The target was a DUF1195 domain-containing protein from Aliiroseovarius: MVQPCRNVFETDDHLSAIYSRKKEIEKRLEQLTGRKPRPGLSKEQAFNTPLPAQVHELMEEWFKVSKAHEERFAQVDRARLARFQKGAFEDAYEERCAQRWWLRRY

The starting binder was an antibody Fv, with heavy (H:) and light (L:) chains each numbered sequentially: VH: QVQLRESGPGLVKPSQTLSLTCTVSGDSIISRGQDWNWIRQRPGRGLEWIGYITYNGITEYNPSLRSRIAISLETAKNQLSLRLSSVSAADTAIYYCARTRFDLRPPGGSEYLDFWGQGTLVTVSS VL: DIQMTQSPSSLSASVGDRVTITCRASHNIGHNLNWYQQKPGKAPKLLIYAADFEQSGVPSRFSGSGSRTDFTLTISSLQPEDFAAYYCQQSYDELSTFGQGTRLEIK

In silico complex, binder last:
Amino acid sequence: MVQPCRNVFETDDHLSAIYSRKKEIEKRLEQLTGRKPRPGLSKEQAFNTPLPAQVHELMEEWFKVSKAHEERFAQVDRARLARFQKGAFEDAYEERCAQRWWLRRY
Amino acid sequence: QVQLRESGPGLVKPSQTLSLTCTVSGDSIISRGQDWNWIRQRPGRGLEWIGYITYNGITEYNPSLRSRIAISLETAKNQLSLRLSSVSAADTAIYYCARTRFDLRPPGGSEYLDFWGQGTLVTVSS
Amino acid sequence: DIQMTQSPSSLSASVGDRVTITCRASHNIGHNLNWYQQKPGKAPKLLIYAADFEQSGVPSRFSGSGSRTDFTLTISSLQPEDFAAYYCQQSYDELSTFGQGTRLEIK
Repeated sequence: MVQPCRNVFETDDHLSAIYSRKKEIEKRLEQLTGRKPRPGLSKEQAFNTPLPAQVHELMEEWFKVSKAHEERFAQVDRARLARFQKGAFEDAYEERCAQRWWLRRY
Repeated sequence: QVQLRESGPGLVKPSQTLSLTCTVSGDSIISRGQDWNWIRQRPGRGLEWIGYITYNGITEYNPSLRSRIAISLETAKNQLSLRLSSVSAADTAIYYCARTRFDLRPPGGSEYLDFWGQGTLVTVSS
Repeated sequence: DIQMTQSPSSLSASVGDRVTITCRASHNIGHNLNWYQQKPGKAPKLLIYAADFEQSGVPSRFSGSGSRTDFTLTISSLQPEDFAAYYCQQSYDELSTFGQGTRLEIK
């Protein structure tokens, strides 16, 4: 019997930690302002109008964490691609699932 | 902009084959990076996944229904289809089609059903 | 097969309440867990994917948490439009499995 393919992309602990912090900041901003930052929000847009000090600090951190998240994701994505291109899988099941997920991704 | 719409007979007699079509607009069903699913919901019950077909024709089916299911693509019409054989009253349900998408930004990657059709009721009755 | 068990099966709550719904997987599924909302007569709508990633356009009062086998959907301040059925779904393998659902009703 052929096992159903599982998600074979390994979890990255660093990316997880960055994302969790980003989510925490967004929750705090929602509590304080009634909103969370929109995807694609720029620093110019966010700071065009004066903000209370606490909100300003959280927005600054949000931008820093968002940049770190994008940079780490790019590293992880390149590593996944390199692993697939090398064909370095533990067994035939993992290879089949990696190819299956690769075709769905790319 | 992707939209899905189910169509088919509302009534099917026991022992016959249920045949449904899902028409996709706003994108091609053979575009990479997506799967096309059938899901059903029996009266008063939860959601039950039936199976999927990938953009390039690979299928996977719910083990409890596998012997009775056939899912296929009809690329010329930008449609996918479901055939469920030997139906009984237990197959009375609302049938949905839905698209699988995935996102690699979450740790470990992820997949989910982002667009659903409105659903079509099929009743199995004498 | 990976089985998904939701609790409670139904609950009544008032507007403004904090509500939690849980989902337990029979196997370690990492973060591969999605949440859907279904209003009467409508198709399900994706709320949360990968345990705690919010889909675009979903109100911030919805949040997801958990990993491995135990997962939670939280609504921090219930609104009238939130009375619906909620389903979890494992996305760990290709045999997609839904929880049995939770019906959230107005008290």

All structures and binding outcomes described here were predicted by a model, and none was measured.

The first variant, H:L104Y/H:E111G, ranked far worse than the starting design, which remained the baseline. In CDR-H3, H:Leu104 had rested against the target's Phe9, Phe73 and Arg105, while H:Glu111 had touched target Trp101 and formed a salt bridge with Arg104 (target residues carry no prefix). Glycine could make neither side-chain contact, but the model could not place the variant reliably, so the effect of each substitution stayed unclear.

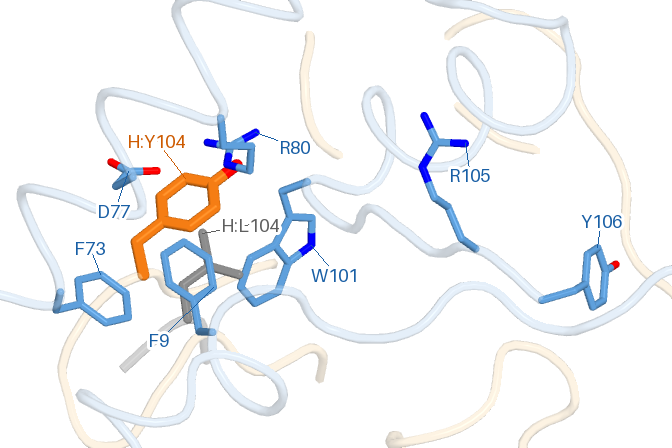
H:L104Y is shown near target Phe9, Phe73, Arg80 and Arg105, with the old side chain gray, the new one orange and target residues blue. The close-ups each come from a single predicted structure, whose polar contacts are dashed; the text follows the consensus of the predictions, so the two can differ.

H:T54V/H:L104Y/L:F53D ranked better and became the baseline. In CDR-H2, H:Thr54 had only grazed Arg100, whereas valine settled against Leu103, as did H:Tyr55 and H:Asn56. H:Tyr104 lay against Val8, Phe9 and Arg105. In CDR-L2, L:Asp53 exchanged the phenylalanine's contact with Tyr19 for salt bridges to Lys23 and Lys36. The binder shifted, losing some contacts, including the bridge from L:Glu54 to Lys36. Covering a hydrophobic leucine and pairing an acid with lysines were both plausible gains, though no single substitution could be credited.

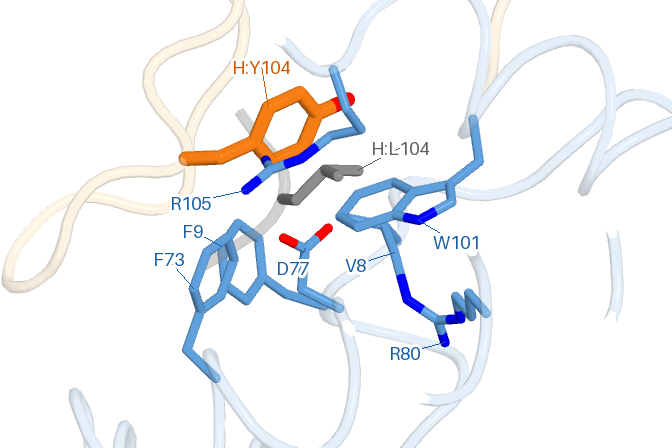
H:L104Y is shown among target Val8, Phe9, Phe73 and Arg105.

With H:S110G/L:L95P, the design ranked worse. H:Ser110 in CDR-H3 had brushed Phe9, and L:Leu95 in CDR-L3 had packed against Pro4; neither replacement kept a steady contact. The binder moved, and L:Asn32 lost its hydrogen bond to Asn7. Glycine loosens a backbone and proline restricts it, so either may have disturbed the loops holding the target's N-terminal segment.

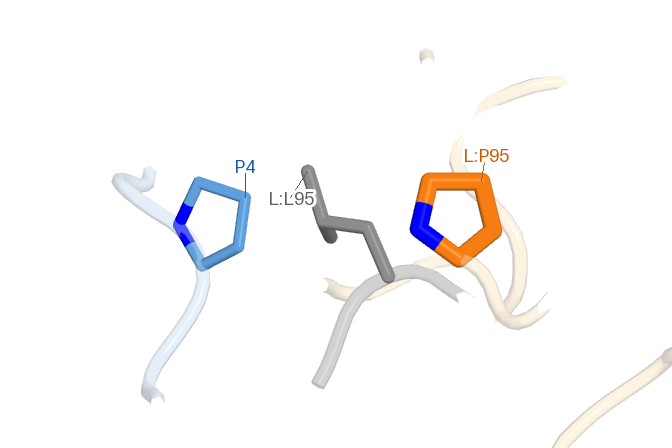
L:L95P is shown beside target Pro4.

The single substitution L:E54Q ranked better and was carried forward. In the baseline, this CDR-L2 glutamate no longer had a steady partner. Glutamine both hydrogen-bonded to Arg38 and lay against it, and L:Asp52 gained packing with Lys23, although CDR-H3 gave up contacts with target Lys22 and Arg105. With aspartates at the two preceding positions, a neutral amide may have eased the crowding of negative charge while remaining polar enough to engage arginine.

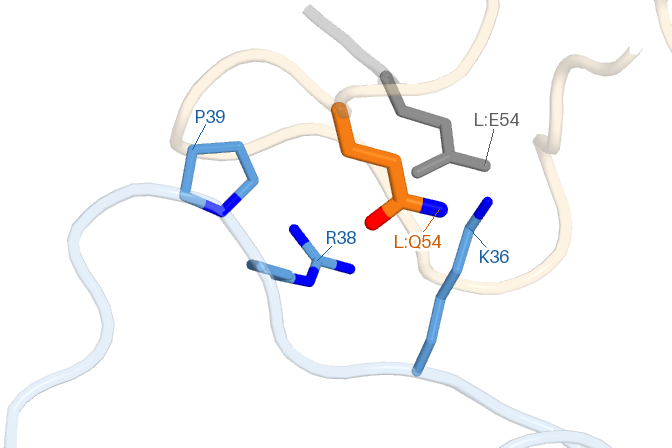
L:E54Q is shown with target Lys36, Arg38 and Pro39.

L:D52N/L:L95W ranked far worse. L:Asp52 had formed salt bridges with Lys23 and Lys36, which neutral asparagine could not reproduce, and tryptophan put a much larger side chain where L:Leu95 had met Pro4. Lost charge or excess bulk could have been responsible, but the predicted complex was too uncertain to distinguish them.

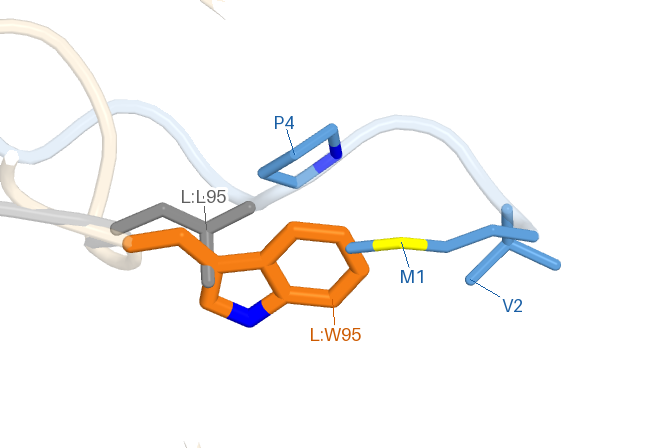
L:L95W is shown near target Met1, Val2 and Pro4, with the variant overlaid on the baseline pose.

H:E111G/L:L95Y ranked better, and both substitutions joined the baseline. H:Glu111 had hydrogen-bonded to Asn7 and paired with Arg104, while glycine made no steady contact. L:Tyr95 kept the packing against Pro4. Elsewhere, H:Ile58 lost touch with Leu103, but H:Tyr104 gained packing against target Arg105 and hydrogen bonds to the backbone of Arg104 and Arg105. A more flexible CDR-H3 may have let that tyrosine seat itself better. The design now held both substitutions from the first variant, which suggested that their effect depended on the rest of the binder.

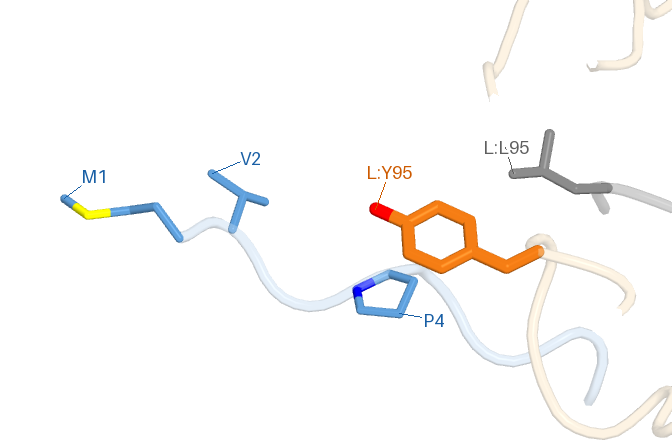
L:L95Y is shown near target Met1, Val2 and Pro4.

The combination H:G108A/L:D52E/L:E94L ranked far worse and yielded no dependable complex. L:Glu94 had tied CDR-L3 to two parts of the target, hydrogen-bonding to the Cys5 backbone and forming a salt bridge with Arg100. Leucine lacks the carboxylate, making it a reasonable suspect. However, the variant also lengthened the acid facing Lys23 and added a methyl group where H:Gly108 skimmed Asn7 through Glu10.

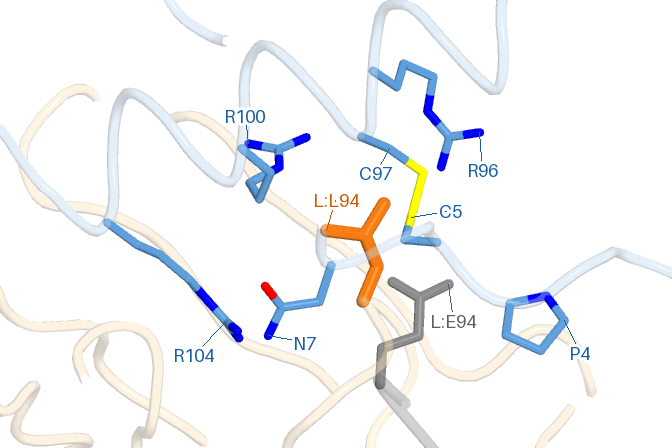
L:E94L is shown with target Pro4, Cys5, Arg100 and Arg104.

H:Y52H/L:Y92V/L:D93R also ranked far worse. H:Tyr52 had hydrogen-bonded to Arg100 and Arg104. L:Tyr92 and L:Asp93 had packed against Arg6 and Pro4, respectively, and both had bonded to Asn7 through their backbones. The model found no convincing placement for the variant. Shortening the tyrosines and introducing a positive charge near Arg6 could each have spoiled the fit to this basic surface.

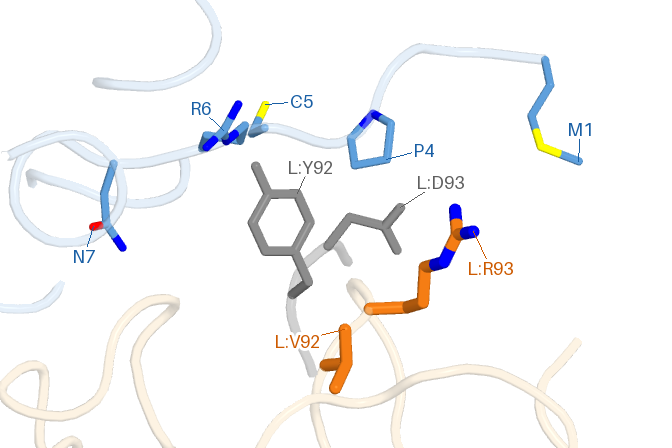
L:Y92V and L:D93R are shown along target Pro4, Cys5, Arg6 and Asn7.

The variant H:D35S/H:N56S/H:G111Q ranked worse. In CDR-H1, H:Asp35 had formed a salt bridge with Arg104, which serine scarcely reached. H:Ser56, like the asparagine before it, made only glancing contact with Leu103. H:Gln111 added a hydrogen bond to Arg104 where glycine had offered none. One reading was that a neutral hydrogen bond did not make up for the lost charge pair.

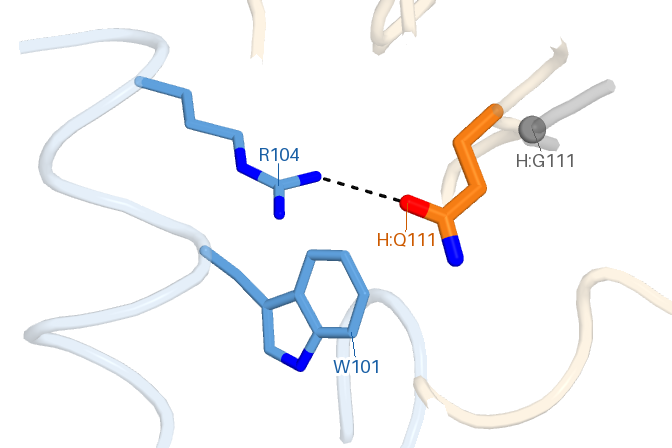
H:G111Q is shown beside target Trp101 and Arg104.

H:P107I/L:Y95T ranked far worse, although the contacts changed little. H:Ile107 met Ser16 and Tyr19 as the CDR-H3 proline had, and L:Thr95 still touched Pro4. The backbone hydrogen bond from L:Ser91 to Asn7 disappeared, but that hardly explained so large a drop. Proline's rigidity or tyrosine's broader surface may have mattered.

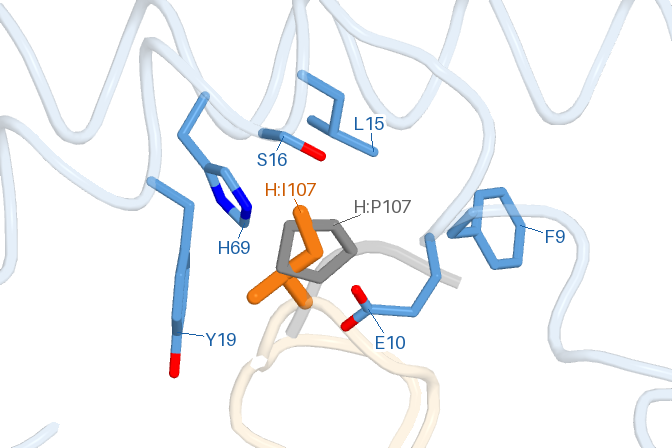
H:P107I is shown among target Leu15, Ser16, Tyr19 and His69.

Introducing L:D52P/L:D93N gave a variant that ranked far worse, with no trustworthy binding arrangement. L:Asp52 had paired with Lys23 and made a backbone hydrogen bond to Lys36, while L:Asp93 had contacted Pro4 and Asn7. Both substitutions removed negative charge near basic target residues, and proline also removed a backbone hydrogen-bond donor. Any of these changes could have contributed.

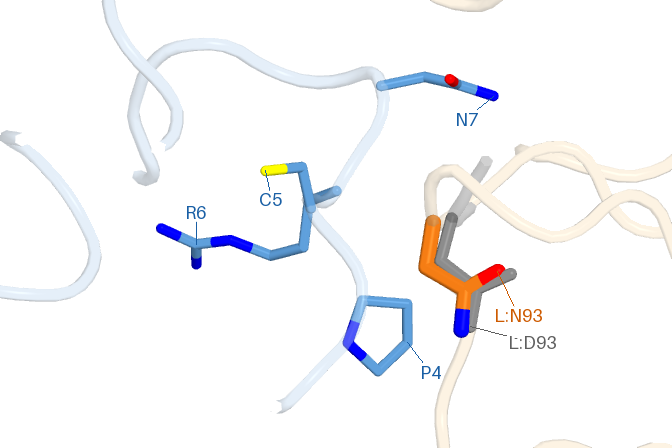
L:D93N is shown near target Pro4, Arg6 and Asn7, with the variant overlaid on the baseline pose.

H:R32I/H:N56W/L:N32L ranked far worse. H:Arg32 in CDR-H1 had leaned on Tyr106, H:Asn56 had lightly touched Gln99 and Leu103, and L:Asn32 in CDR-L1 had just reached Val8. All three polar residues became hydrophobic. Their modest contacts did not account for the outcome, and the variant's placement was too uncertain to add anything.

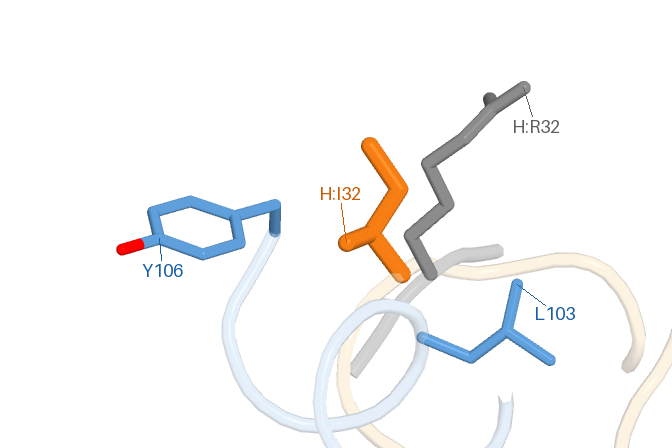
H:R32I is shown near target Leu103 and Tyr106, with the variant overlaid on the baseline pose.

On its own, L:D93I ranked worse. The aspartate had packed against Pro4 and used its backbone to hydrogen-bond with Asn7; isoleucine lay against Arg6 instead. The binder shifted, with H:Pro106 moving from Tyr19 to Phe73, H:Tyr104 leaving Phe73, and H:Arg105 losing its bond to His69. A small acidic residue here appeared to help align CDR-L3, with consequences that reached the heavy chain.

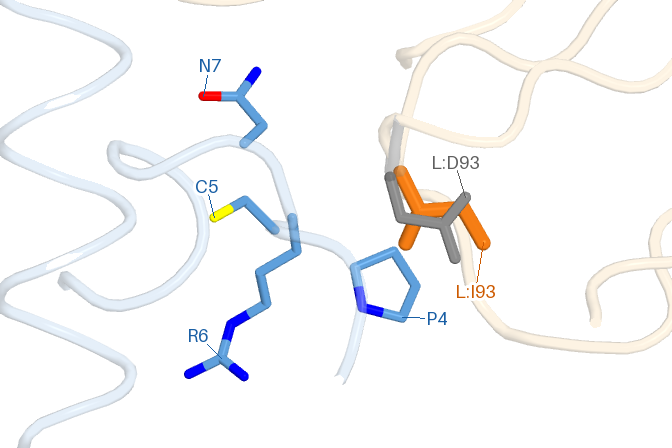
L:D93I is shown along target Pro4, Cys5, Arg6 and Asn7.

The CDR-H3 pair H:Y104L/H:R105F ranked far worse and could not be positioned with confidence. H:Tyr104 had packed against target Phe73 and Arg105 and bonded to the target's backbone, while the backbone of H:Arg105 had bonded to His69. Leucine removed the tyrosine's hydroxyl and ring, and phenylalanine removed a positive charge. Because leucine had made contacts in the starting design, the reversion alone was not an obvious explanation.

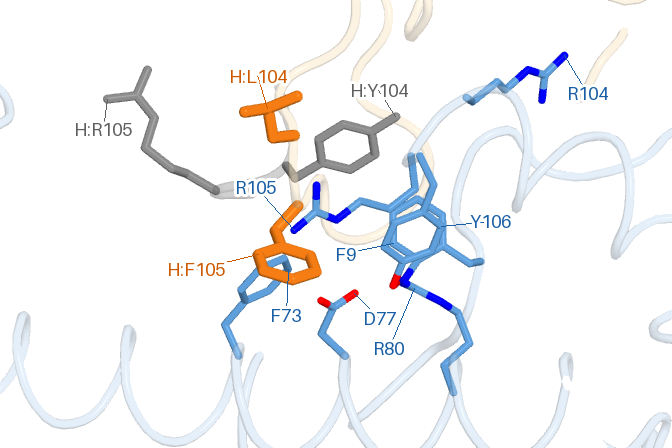
H:Y104L and H:R105F are shown near target Phe9, Phe73 and Arg105, with the variant overlaid on the baseline pose.

H:F102D/L:E94K ranked far worse. H:Phe102 in CDR-H3 had lain against Asn7 and Arg104, and L:Glu94 had engaged Pro4, Cys5 and Arg100. No reliable complex emerged. Aspartate took away an aromatic surface, and lysine reversed the charge facing Arg100, so poorer packing and electrostatic repulsion were both credible causes.

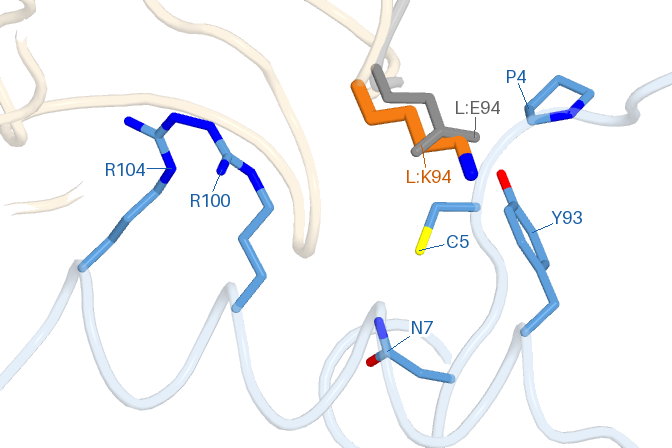
L:E94K is shown with target Pro4, Cys5, Arg100 and Arg104.

With H:G33I/H:F102L/H:G108P, the design ranked far worse. H:Gly33 had made a backbone-to-backbone hydrogen bond with Leu103, which isoleucine lost, and H:Leu102 retained only a faint contact with Arg104. H:Pro108 did more than the glycine had, bonding through its backbone to Asn7 and packing against Phe9, Phe73 and Arg105. But the binder shifted, and H:Tyr52 and H:Tyr104 both lost hydrogen bonds to Arg104. The new contacts apparently did not offset the disruption around Leu103 and Arg104.

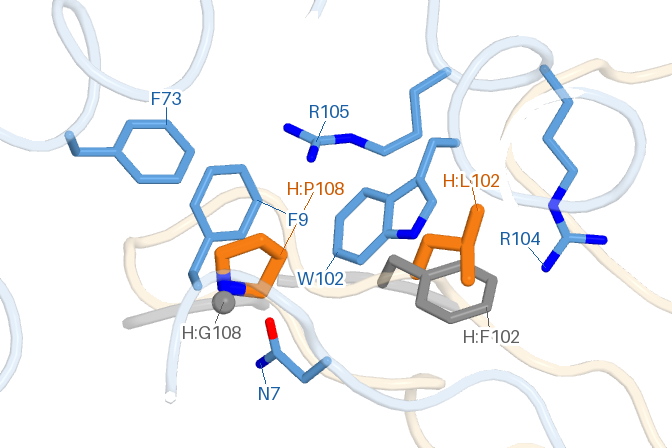
H:F102L and H:G108P are shown near target Asn7, Phe9, Phe73 and Arg104, with the baseline binder overlaid on the new pose.

L:H31S ranked worse. The CDR-L1 histidine had packed against Tyr19, whereas serine found no steady partner. H:Tyr104 also lost its hydrogen bonds to the target backbone, although H:Val54 and H:Phe102 picked up contacts with Arg104 and Trp101, respectively. Since this was a lone substitution, it suggested that the histidine ring against Tyr19 helped steady the wider interface.

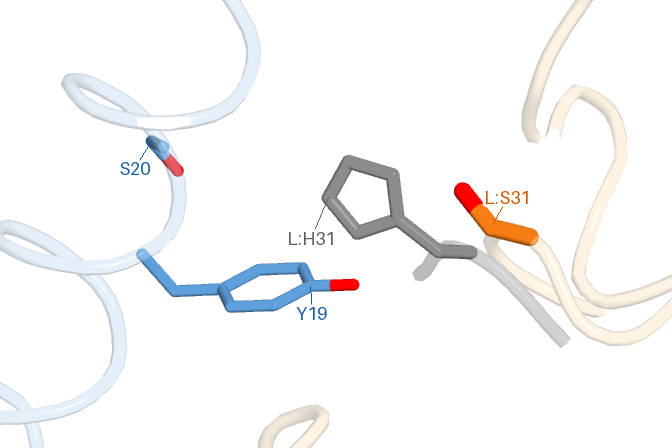
L:H31S is shown beside target Tyr19 and Ser20.

H:Q34Y/H:T59F ranked better and became the baseline. Neither H:Gln34 nor its replacement in CDR-H1 touched the target steadily, and H:Phe59 in CDR-H2 only grazed Arg100, as threonine had. Direct contacts therefore did not explain the gain. Elsewhere, H:Tyr52 gained packing against Arg104 and H:Ile58 against Leu103, while H:Tyr104 lost its bond to the target's Arg105 backbone and L:Asp52 drew close to the like-charged Glu26. The aromatic residues may have acted indirectly, by shaping the heavy-chain loops.

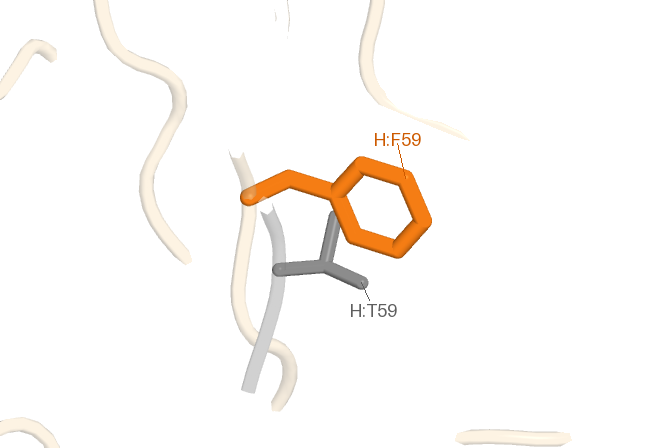
H:T59F is shown with no target residue close enough to be drawn.

That variant was the best overall and ranked far better than the start, with a confidently predicted interface. It carried H:Q34Y/H:T54V/H:T59F/H:L104Y/H:E111G and L:F53D/L:E54Q/L:L95Y.

Its sequence was: VH: QVQLRESGPGLVKPSQTLSLTCTVSGDSIISRGYDWNWIRQRPGRGLEWIGYIVYNGIFEYNPSLRSRIAISLETAKNQLSLRLSSVSAADTAIYYCARTRFDYRPPGGSGYLDFWGQGTLVTVSS VL: DIQMTQSPSSLSASVGDRVTITCRASHNIGHNLNWYQQKPGKAPKLLIYAADDQQSGVPSRFSGSGSRTDFTLTISSLQPEDFAAYYCQQSYDEYSTFGQGTRLEIK

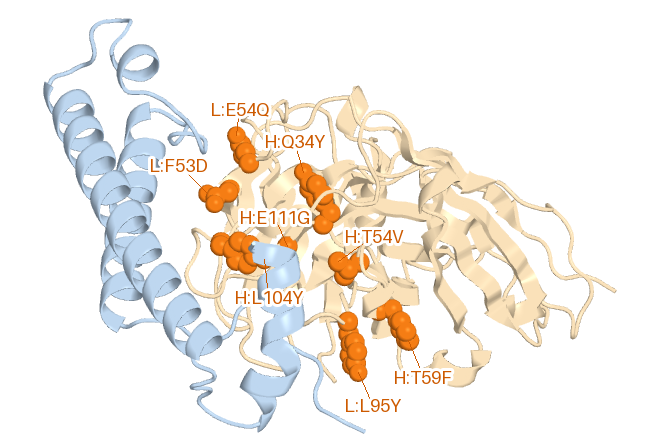
The whole final complex is shown with the target pale blue, the binder pale orange and the side chains that differ from the start as orange spheres.

Taken together, the predictions favored acidic and aromatic partners for the target's arginine-rich C-terminal region. H:Asp35, H:Glu60 and L:Glu94 supplied salt bridges to Arg100 or Arg104, while H:Tyr52, H:Phe102 and H:Tyr104 packed around Arg104, the tyrosines adding hydrogen bonds. Leu103 was covered by CDR-H2 and held by the backbone of H:Gly33. Along the target's N-terminal loop, the preferred designs kept CDR-L3 backbone bonds to Cys5 and Asn7, with L:Tyr92 against Arg6 and with L:Asp93 and L:Tyr95 against Pro4. Tyr19 was met by the rings of L:His31, H:Pro106 and H:Pro107. In CDR-L2, the favored pattern was the short acids L:Asp52 and L:Asp53 near Lys23 and Lys36, followed by neutral L:Gln54 at Arg38.

The predictions disfavored variants that replaced H:Asp35, L:Asp52, L:Asp93 or L:Glu94, shrank the contacting aromatics, or put new prolines into the binding loops. Most of that evidence came from combined substitutions, with only L:D93I and L:H31S isolating a loss. Nor was more negative charge always preferred: the best design dispensed with H:Glu111 and L:Glu54, while keeping the acids and rings that fitted its predicted position on the target.